The target is large ribosomal subunit protein uL29c from Nemaliophycidae.

Target sequence: MKILSSSTIRTLDSKQIQVEIVNLKKILFDFRLKQATRQSIKPHLIQMYKRQLARVMTIEHQQNIGKNLST

Starting antibody Fv, numbered sequentially along each chain: VH: EVQLVESGGGVVQPGGSLRLSCAVSGFDLKYYQMHWVRQAPGKGLDWVSLIGPVLGDTYYADSVKGRFTISRDSSKNSLYLQMNSLRTEDTALYYCAKASHVSVLPSVVGFGIWGQGTMVTVSS VL: DIQMTQSPSSLSASVGDRVTITCRASQSIRVHLNWYQQKPGKAPKLLIYVASRLQSGVPSRFSGSGSGTDFTLTISSLQPEDFATYYCQQSDSTPSTFGPGTKVDIK

This is the structural model for those sequences.
């Protein structure tokens, strides 16, 4: 099981990055809801999705900084 | 250790229905983007449908939209394709496939694991 | 929908030859292009993703390049196990689309 590398995520445009972020947040919210109702979710799958979201958001931030600097 | 095994193919007349199954072992299919891809005899690959990880958002090729339904059953670790209103041009070997990486985006996803396919023949 | 074409449709080559297959998209797909190998009676096998990244377990004699609309798959030294049909696939937008394939035969 693999998450996307930073270099692969950098090939995405801002629309694709936003779609990925929105859906990863929805997935992580679904996990939180299931944990609150005592449903079992494997911890490594939760961490995998958390790591993916963090990586994509970091690259979104880097792209936003790059836009502001490259005018 | 990781396996995808398709079943449910057969011979059917135009207008008929079939339900394909893909039995998954070695991973929990709910957490991955899963696809159906078909190949007409002697022809190339033709993408059919996907179901997204966890939330289960579905997408279809225009040629099958409204006739085919992708679904999954997490308790049986199985992927399904319900095919209705079948046409002769739907004749193909149908593969299930797993996306190589965790992503909801088709733009970053190659299909790293494939089944061996199940044959669907639509003829009168 | 994005149409994919491949050239040539077929070729014959000898063991040890350098083989180049091209794939063209009807509009820019940036680098979101995958390559598959399919042998008769077998399922496709992913070789290359994101235009140039080698899938795990794929020999280093396979390489991919290109961006925008024009892409190439190169086999640096053809081996007997490499004769197969090769497909490109764009994954930039839904619906994902495949090229028509390039058949590589050994002389």
């Amino acid at each position: 099981m693999k998450i996307l590398s930073s270099s692969t995520i950098r090939t995405l445009d801002s629309k694709q990055i936003q779609v990925e972020i929105v859906n990863l947040k929805k997935i992580l919210f679904d996990f939180r809801l299931k944990q609150a109702t005592r449903q079992s979710i494997k911890p490594h799958l939760i961490q995998m999705y958390k790591r993916q979201l963090a990586r994509v958001m970091t690259i979104e931030h880097q792209q936003n900084i790059g836009k502001n600097l490259s005018t | 250790e990781v396996q995808l095994v398709e079943s449910g193919g057969g011979v059917v007349q135009p207008g008929g229905s079939l339900r394909l199954s893909c039995a998954v072992s070695g991973f929990d299919l709910k957490y991955y983007q899963m696809h159906w891809v078909r190949q007409a005899p002697g022809k190339g690959l033709d993408w059919v449908s996907l179901i997204g990880p966890v939330l289960g958002d579905t997408y279809y090729a225009d040629s099958v939209k409204g006739r085919f339904t992708i679904s999954r059953d997490s308790s049986k670790n199985s992927l399904y394709l319900q095919m209705n209103s079948l046409r002769t041009e739907d004749t193909a070997l149908y593969y299930c496939a797993k996306a190589s990486h965790v992503s909801v985006l088709p733009s970053v996803v190659g299909f790293g694991i494939w089944g061996q396919g199940t044959m669907v023949t639509v003829s009168s | 929908d994005i149409q994919m074409t491949q050239s040539p449709s077929s070729l014959s080559a000898s063991v040890g030859d350098r083989v180049t297959i091209t794939c063209r998209a009807s509009q820019s797909i940036r680098v979101h292009l995958n390559w598959y190998q399919q042998k008769p009676g077998k399922a496709p096998k992913l070789l290359i993703y994101v235009a140039s990244r080698l899938q795990s377990g794929v020999p280093s004699r396979f390489s991919g390049s290109g961006s925008g609309t024009d892409f190439t798959l190169t086999i640096s030294s053809l081996q007997p196990e490499d004769f197969a049909t090769y497909y490109c696939q764009q994954s930039d937008s839904t619906p994902s689309t495949f090229g028509p394939g390039t058949k590589v035969d050994i002389k």

Every structure and binding effect described here is a computed prediction, not a measurement.

## Design 1

Would heavy p.Val102Ile with light p.Arg30Leu and p.Arg53Asn be a step backward for this binder?

Prediction: Yes, binding worsens greatly. In the starting design, heavy Val102 rests against target Met1, Met48 and Tyr49, light Arg30 forms a salt bridge with target Asp13, and light Arg53 hydrogen-bonds to target Ser7. The variant cannot be placed reliably on the target, so its contacts offer no explanation.

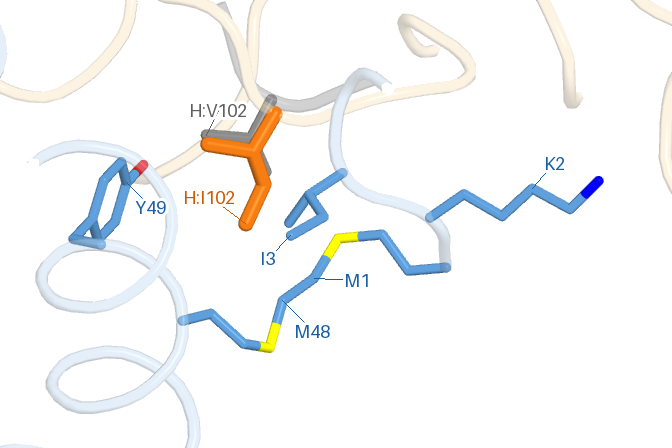
Heavy p.Val102Ile near target Met1, Met48 and Tyr49, with the old side chain gray, the new one orange and target residues blue. The close-ups each come from a single predicted structure, whose polar contacts are dashed; only those that persist from model to model count as bonds in the text.

## Design 2

Suppose heavy p.Val102Asn and light p.Arg53Thr were present. Would the antibody become a poorer binder?

Prediction: Yes, a poorer one. Heavy Asn102 keeps the backbone pairing with target Lys2 and gains a hydrogen bond to Tyr49, but loses the one to Gln52. It also puts a polar amide in largely nonpolar surroundings, while the short light Thr53 no longer reaches target Ser7. Either could be costly.

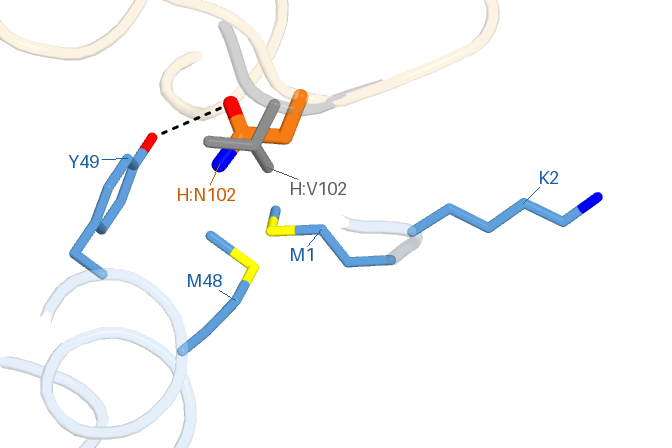
Heavy p.Val102Asn beside target Met1, Lys2, Met48 and Tyr49.

## Design 3

Should heavy p.His101Trp with heavy p.Leu105Asn be avoided?

Prediction: Yes, binding drops. In CDR-H3, Trp101 adds target Ile3 to histidine's contacts with Lys2 and Leu4. However, heavy Leu105 lies across target Leu12, Gln16, Val19 and Glu20, whereas asparagine only grazes Val19. That lost packing may outweigh the gain.

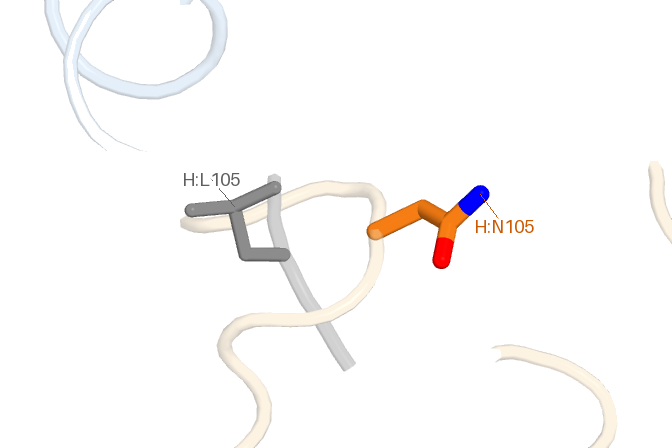
Heavy p.Leu105Asn, with the old binder overlaid on the new pose and no target residue near enough to draw.

## Design 4

Does the variant with heavy p.Val102Ser and p.Ser107Arg lose affinity for the target?

Prediction: Yes, affinity is lost. Heavy Ser102 hydrogen-bonds to target Tyr49 but gives up packing against that residue and Met48, probably because it is too small. Heavy Arg107 finds no lasting partner to replace serine's hydrogen bond to target Gln16.

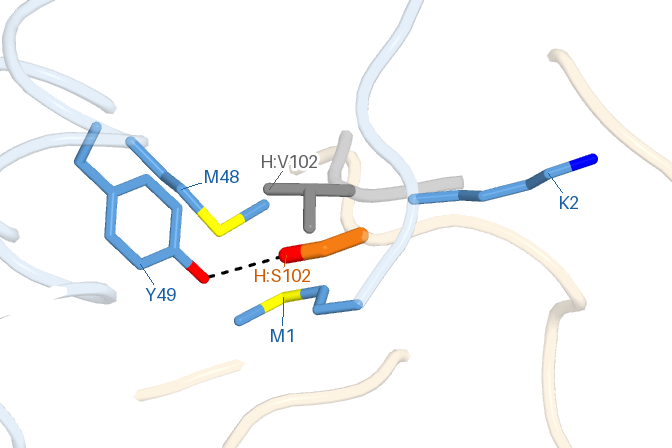
Heavy p.Val102Ser among target Met1, Lys2, Met48 and Tyr49.

## Design 5

Is the pairing of heavy p.Ser100Arg and p.Leu105Arg harmful or helpful to the complex?

Prediction: Neither; it is roughly neutral. Heavy residue 100 only brushes target Lys2, before and after. Heavy Arg105 retains just Gln16 among leucine's target partners, so full nonpolar packing here is apparently not essential. New contacts from light His32 to target Leu12 and light Arg53 to the target Ser7 backbone may compensate.

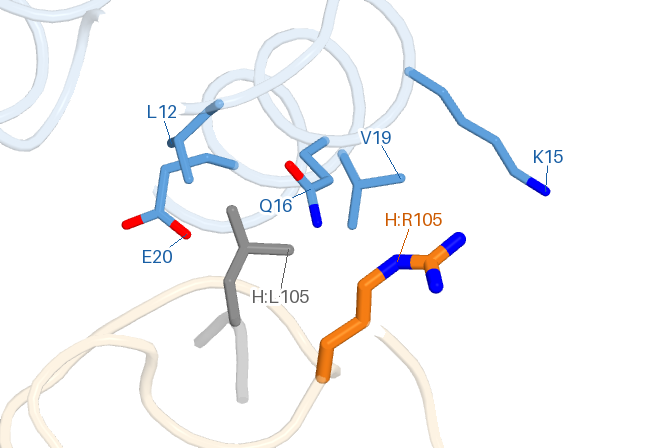
Heavy p.Leu105Arg near target Leu12, Gln16, Val19 and Glu20.

## Design 6

Does heavy p.His101Gly with light p.Gln55Glu raise, lower or preserve binding?

Prediction: It lowers it. Without a side chain, heavy Gly101 leaves target Leu4 and scarcely meets Lys2, and it may also loosen the loop. Light residue 55 has no persistent target contact in either form.

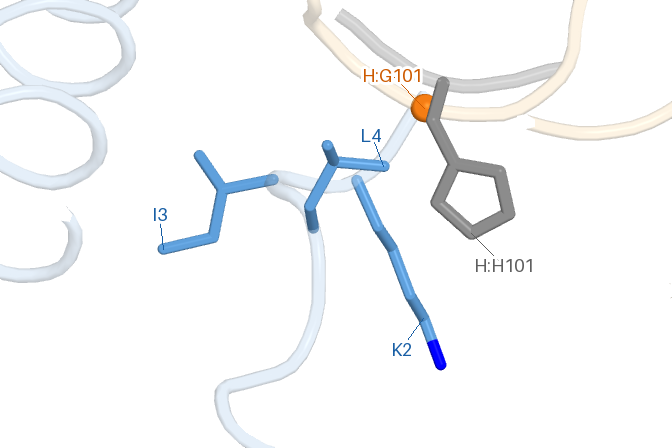
Heavy p.His101Gly beside target Lys2, Ile3 and Leu4.

## Design 7

Would heavy p.Val54Gln with heavy p.Ser103Asn set this binder back?

Prediction: Yes, binding worsens sharply. Heavy Val54, in CDR-H2, sits on target Ile27, Phe31 and Tyr49, while heavy Ser103 hydrogen-bonds to target Glu20. Polar glutamine plausibly suits that hydrophobic patch poorly, but no dependable model of the complex emerges to confirm it.

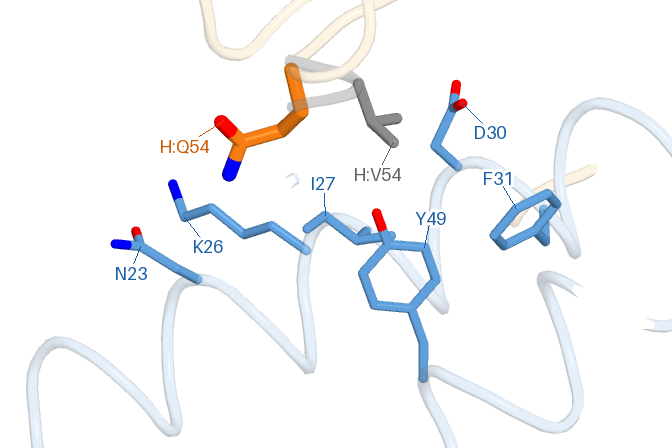
Heavy p.Val54Gln near target Ile27, Phe31 and Tyr49.

## Design 8

Suppose heavy p.Tyr31Trp and p.Ser100Ala were present. Would the antibody bind more poorly?

Prediction: Yes, more poorly. In CDR-H1, Trp31 keeps tyrosine's packing on target Phe31 and Leu45 and extends it to Ile41 and Tyr49. Heavy Ala100 loses a marginal contact with target Lys2, and heavy Ser107 releases target Gln16. These contacts do not clearly explain the decline.

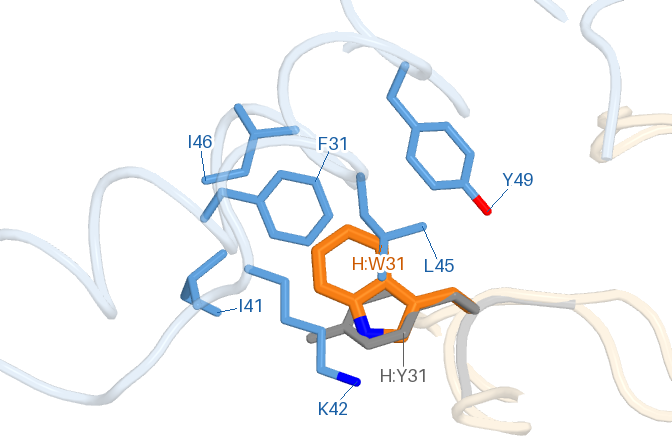
Heavy p.Tyr31Trp among target Phe31, Ile41, Leu45 and Tyr49.

## Design 9

Should heavy p.Val102Leu with heavy p.Val108Ile be avoided?

Prediction: Not necessarily; the pair is about neutral. Heavy Leu102 trades target Met48 for Ile3 and Gln52 while keeping its backbone hydrogen bonds, suggesting that this site accepts leucine's shape. Heavy Ile108 stays on target Leu12 but leaves Thr8. The starting sequence remains the best design so far.

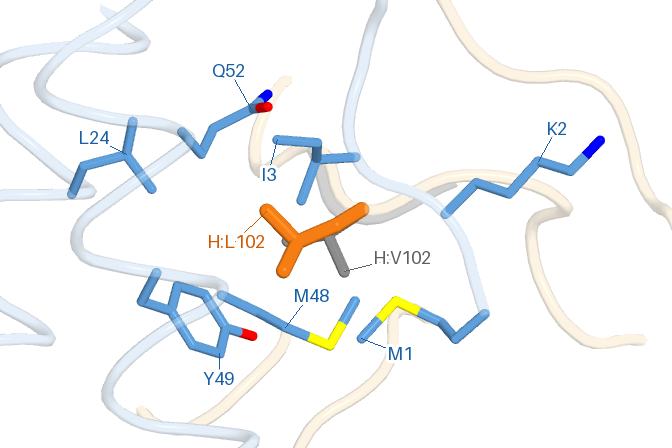
Heavy p.Val102Leu amid target Met1, Ile3, Met48, Tyr49 and Gln52.

## Design 10

Does the variant with heavy p.Tyr31Ile and light p.Asp92His lose affinity?

Prediction: No, it gains affinity. Heavy Ile31 keeps target Leu45 and picks up Met1, giving up Phe31 and a backbone hydrogen bond to Tyr49. In CDR-L3, Asp92 hardly reaches target Gln16, but histidine hydrogen-bonds to it through both backbone and side chain. Either substitution may drive the gain, and both carry forward in the best design so far.

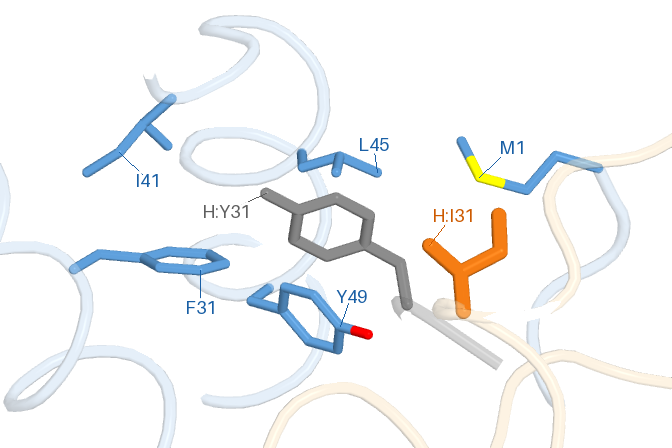
Heavy p.Tyr31Ile near target Met1, Phe31, Leu45 and Tyr49.

## Design 11

Are heavy p.Gly52Leu, p.His101Asp and p.Leu105Ile together harmful or helpful?

Prediction: Helpful. Heavy Leu52 just reaches target Asn23, where glycine had no contact. Heavy Asp101 keeps target Leu4 but drops Lys2 and Ile3, and heavy Ile105 packs on the same helical surface as leucine. Heavy Val104 gains a backbone hydrogen bond to target Asn23, so the loop may be better seated. All three substitutions join the best design so far.

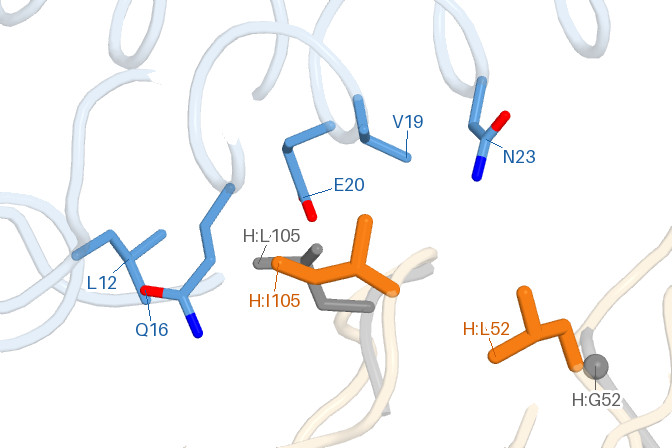
Heavy p.Leu105Ile and p.Gly52Leu with target Leu12, Gln16, Val19, Glu20 and Asn23.

## Design 12

Do heavy p.Ile31Leu, p.Leu55Ile and p.Asp101Glu raise, lower or preserve binding?

Prediction: They roughly preserve it. Heavy Leu31 keeps the same partners, and heavy Ile55 exchanges target Asp30 for Asn23. The longer heavy Glu101 forms a salt bridge with target Lys2, but the one between heavy Asp28 and target Lys42 disappears, perhaps cancelling the benefit. These substitutions are not kept.

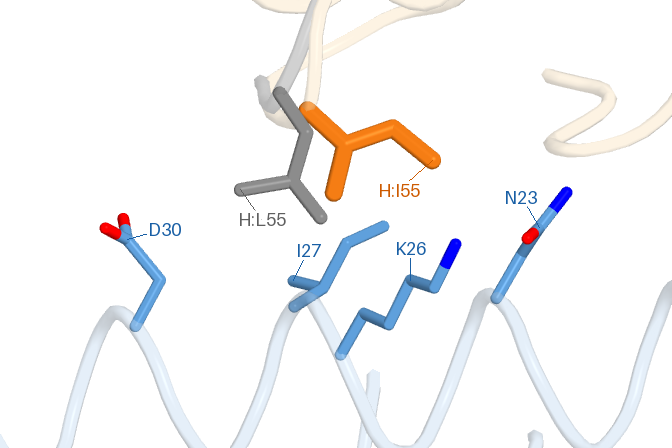
Heavy p.Leu55Ile beside target Asn23, Lys26, Ile27 and Asp30.

## Design 13

Would heavy p.Asp28Glu with light p.Arg30Thr be a step backward?

Prediction: No, a step forward. Heavy Glu28 keeps the salt bridge to target Lys42 and adds a hydrogen bond to His44, plausibly through its extra length. Light Thr30 only skims target Thr11, surrendering arginine's hydrogen bond there and its packing on Asp13. The gain belongs to the pair, and both enter the best design so far.

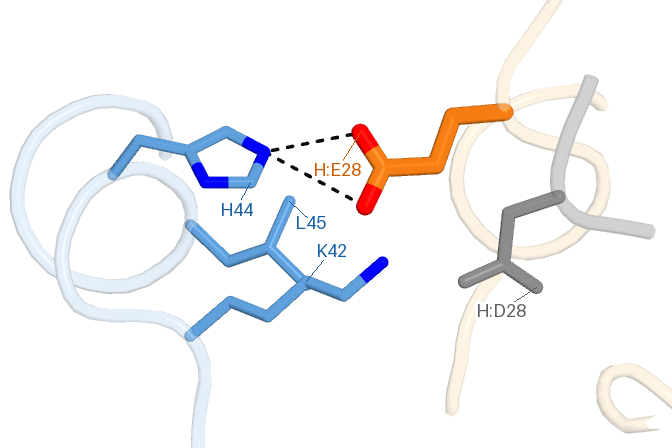
Heavy p.Asp28Glu near target Lys42, His44 and Leu45.

## Design 14

Suppose heavy p.Tyr32Lys and p.Ile105Val were present. Would this be a poorer binder?

Prediction: Yes, a much poorer one. Heavy Val105 holds target Glu20 but loses Gln16 and Val19. Heavy Lys32 loses tyrosine's faint contact with target Lys2 and may bring like charges close. The bond from heavy Glu28 to target His44 also goes, hinting at a wider disturbance.

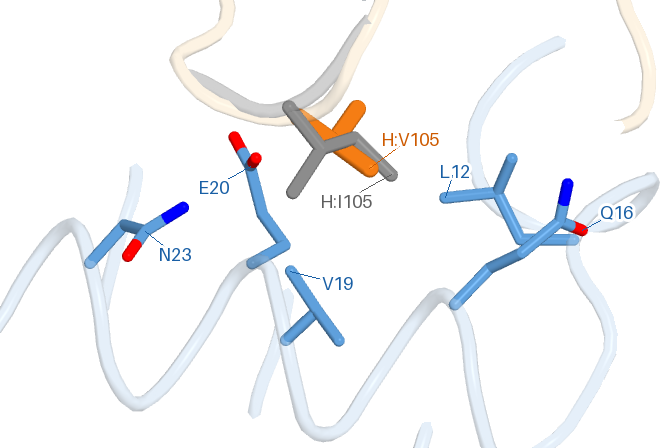
Heavy p.Ile105Val near target Gln16, Val19 and Glu20.

## Design 15

Should the combination of heavy p.Pro53Ile, p.Val54Ile and p.Asp101Met be avoided?

Prediction: Yes, binding drops steeply. Heavy Ile53 loses proline's glancing contacts, and heavy Ile54 keeps target Ile27 but leaves Phe31 and Tyr49. Removing proline may reshape CDR-H2, or isoleucine may fit the patch poorly. Heavy Met101 adds packing on target Lys2 but removes a negative charge near it.

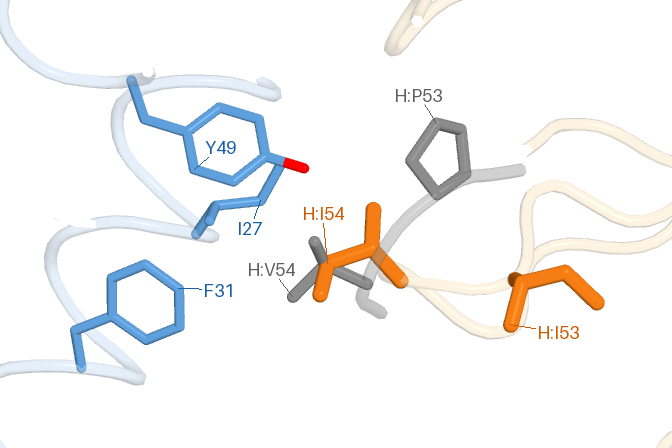
Heavy p.Val54Ile and p.Pro53Ile beside target Ile27, Phe31 and Tyr49.

## Design 16

Does the variant with heavy p.Ser100Glu, heavy p.Ser103Tyr and light p.Arg53Thr lose affinity?

Prediction: Yes, affinity is lost. Heavy Tyr103 leaves target Leu4 to pack on Thr8, Ile9, Leu12 and Glu20, with new hydrogen bonds. Meanwhile heavy Glu100 loses the backbone bond to target Lys2, light Thr53 releases target Ser7, and heavy Val102 loses target Met48 and Gln52. The bulky ring may displace its own loop.

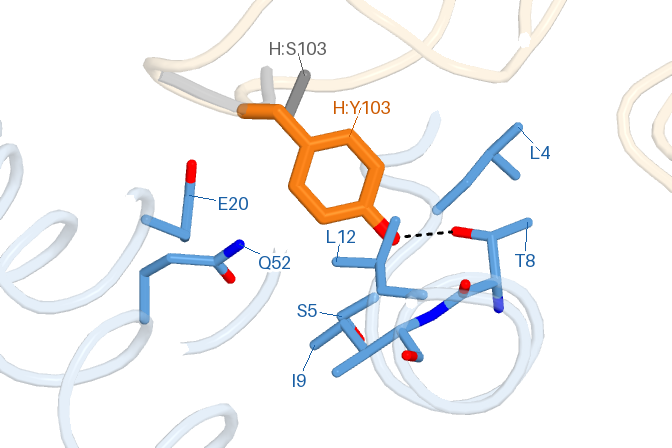
Heavy p.Ser103Tyr among target Leu4, Thr8, Ile9, Leu12 and Glu20.

## What the target asks of a binder

Design 13 is the best overall, predicted to bind far better than the start. It carries heavy p.Asp28Glu, p.Tyr31Ile, p.Gly52Leu, p.His101Asp and p.Leu105Ile, with light p.Arg30Thr and p.Asp92His.

Final sequence: VH: EVQLVESGGGVVQPGGSLRLSCAVSGFELKIYQMHWVRQAPGKGLDWVSLILPVLGDTYYADSVKGRFTISRDSSKNSLYLQMNSLRTEDTALYYCAKASDVSVIPSVVGFGIWGQGTMVTVSS VL: DIQMTQSPSSLSASVGDRVTITCRASQSITVHLNWYQQKPGKAPKLLIYVASRLQSGVPSRFSGSGSGTDFTLTISSLQPEDFATYYCQQSHSTPSTFGPGTKVDIK

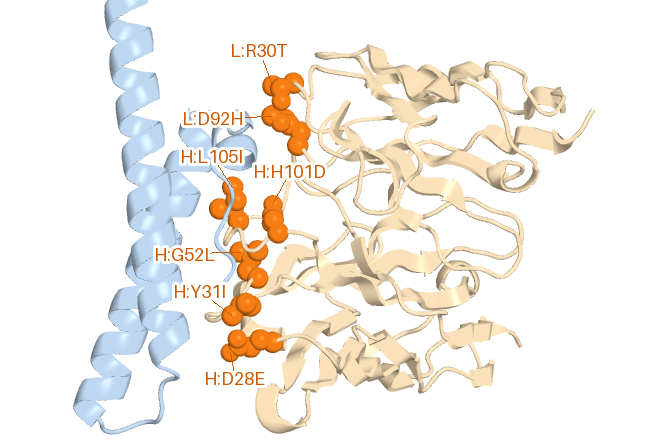
The final complex, with the target pale blue, the binder pale orange and the changed side chains as orange spheres.

Because substitutions come in groups, each preference is an inference. The predictions favor aliphatic side chains across the heavy chain: Val54 on target Ile27, Phe31 and Tyr49; isoleucine or leucine at 31 on target Leu45; valine or leucine at 102 near the target's N-terminus; and Val104 and Ile105 along the helix around target Glu20. Arginine at heavy 105 appears tolerable too.

Around this core, they favor heavy Glu28 facing target Lys42 and His44, and an acidic residue at heavy 101. On the light chain, they favor hydrogen-bonding side chains: Arg53 at target Ser7, His32 at target Thr11 and His92 near target Gln16.

The predictions argue against shortening light Arg53, replacing heavy Val54, enlarging heavy Ser103, placing small polar residues at heavy 102, or using asparagine or valine at heavy 105. Extra contacts from a large aromatic ring are no assurance of better predicted binding.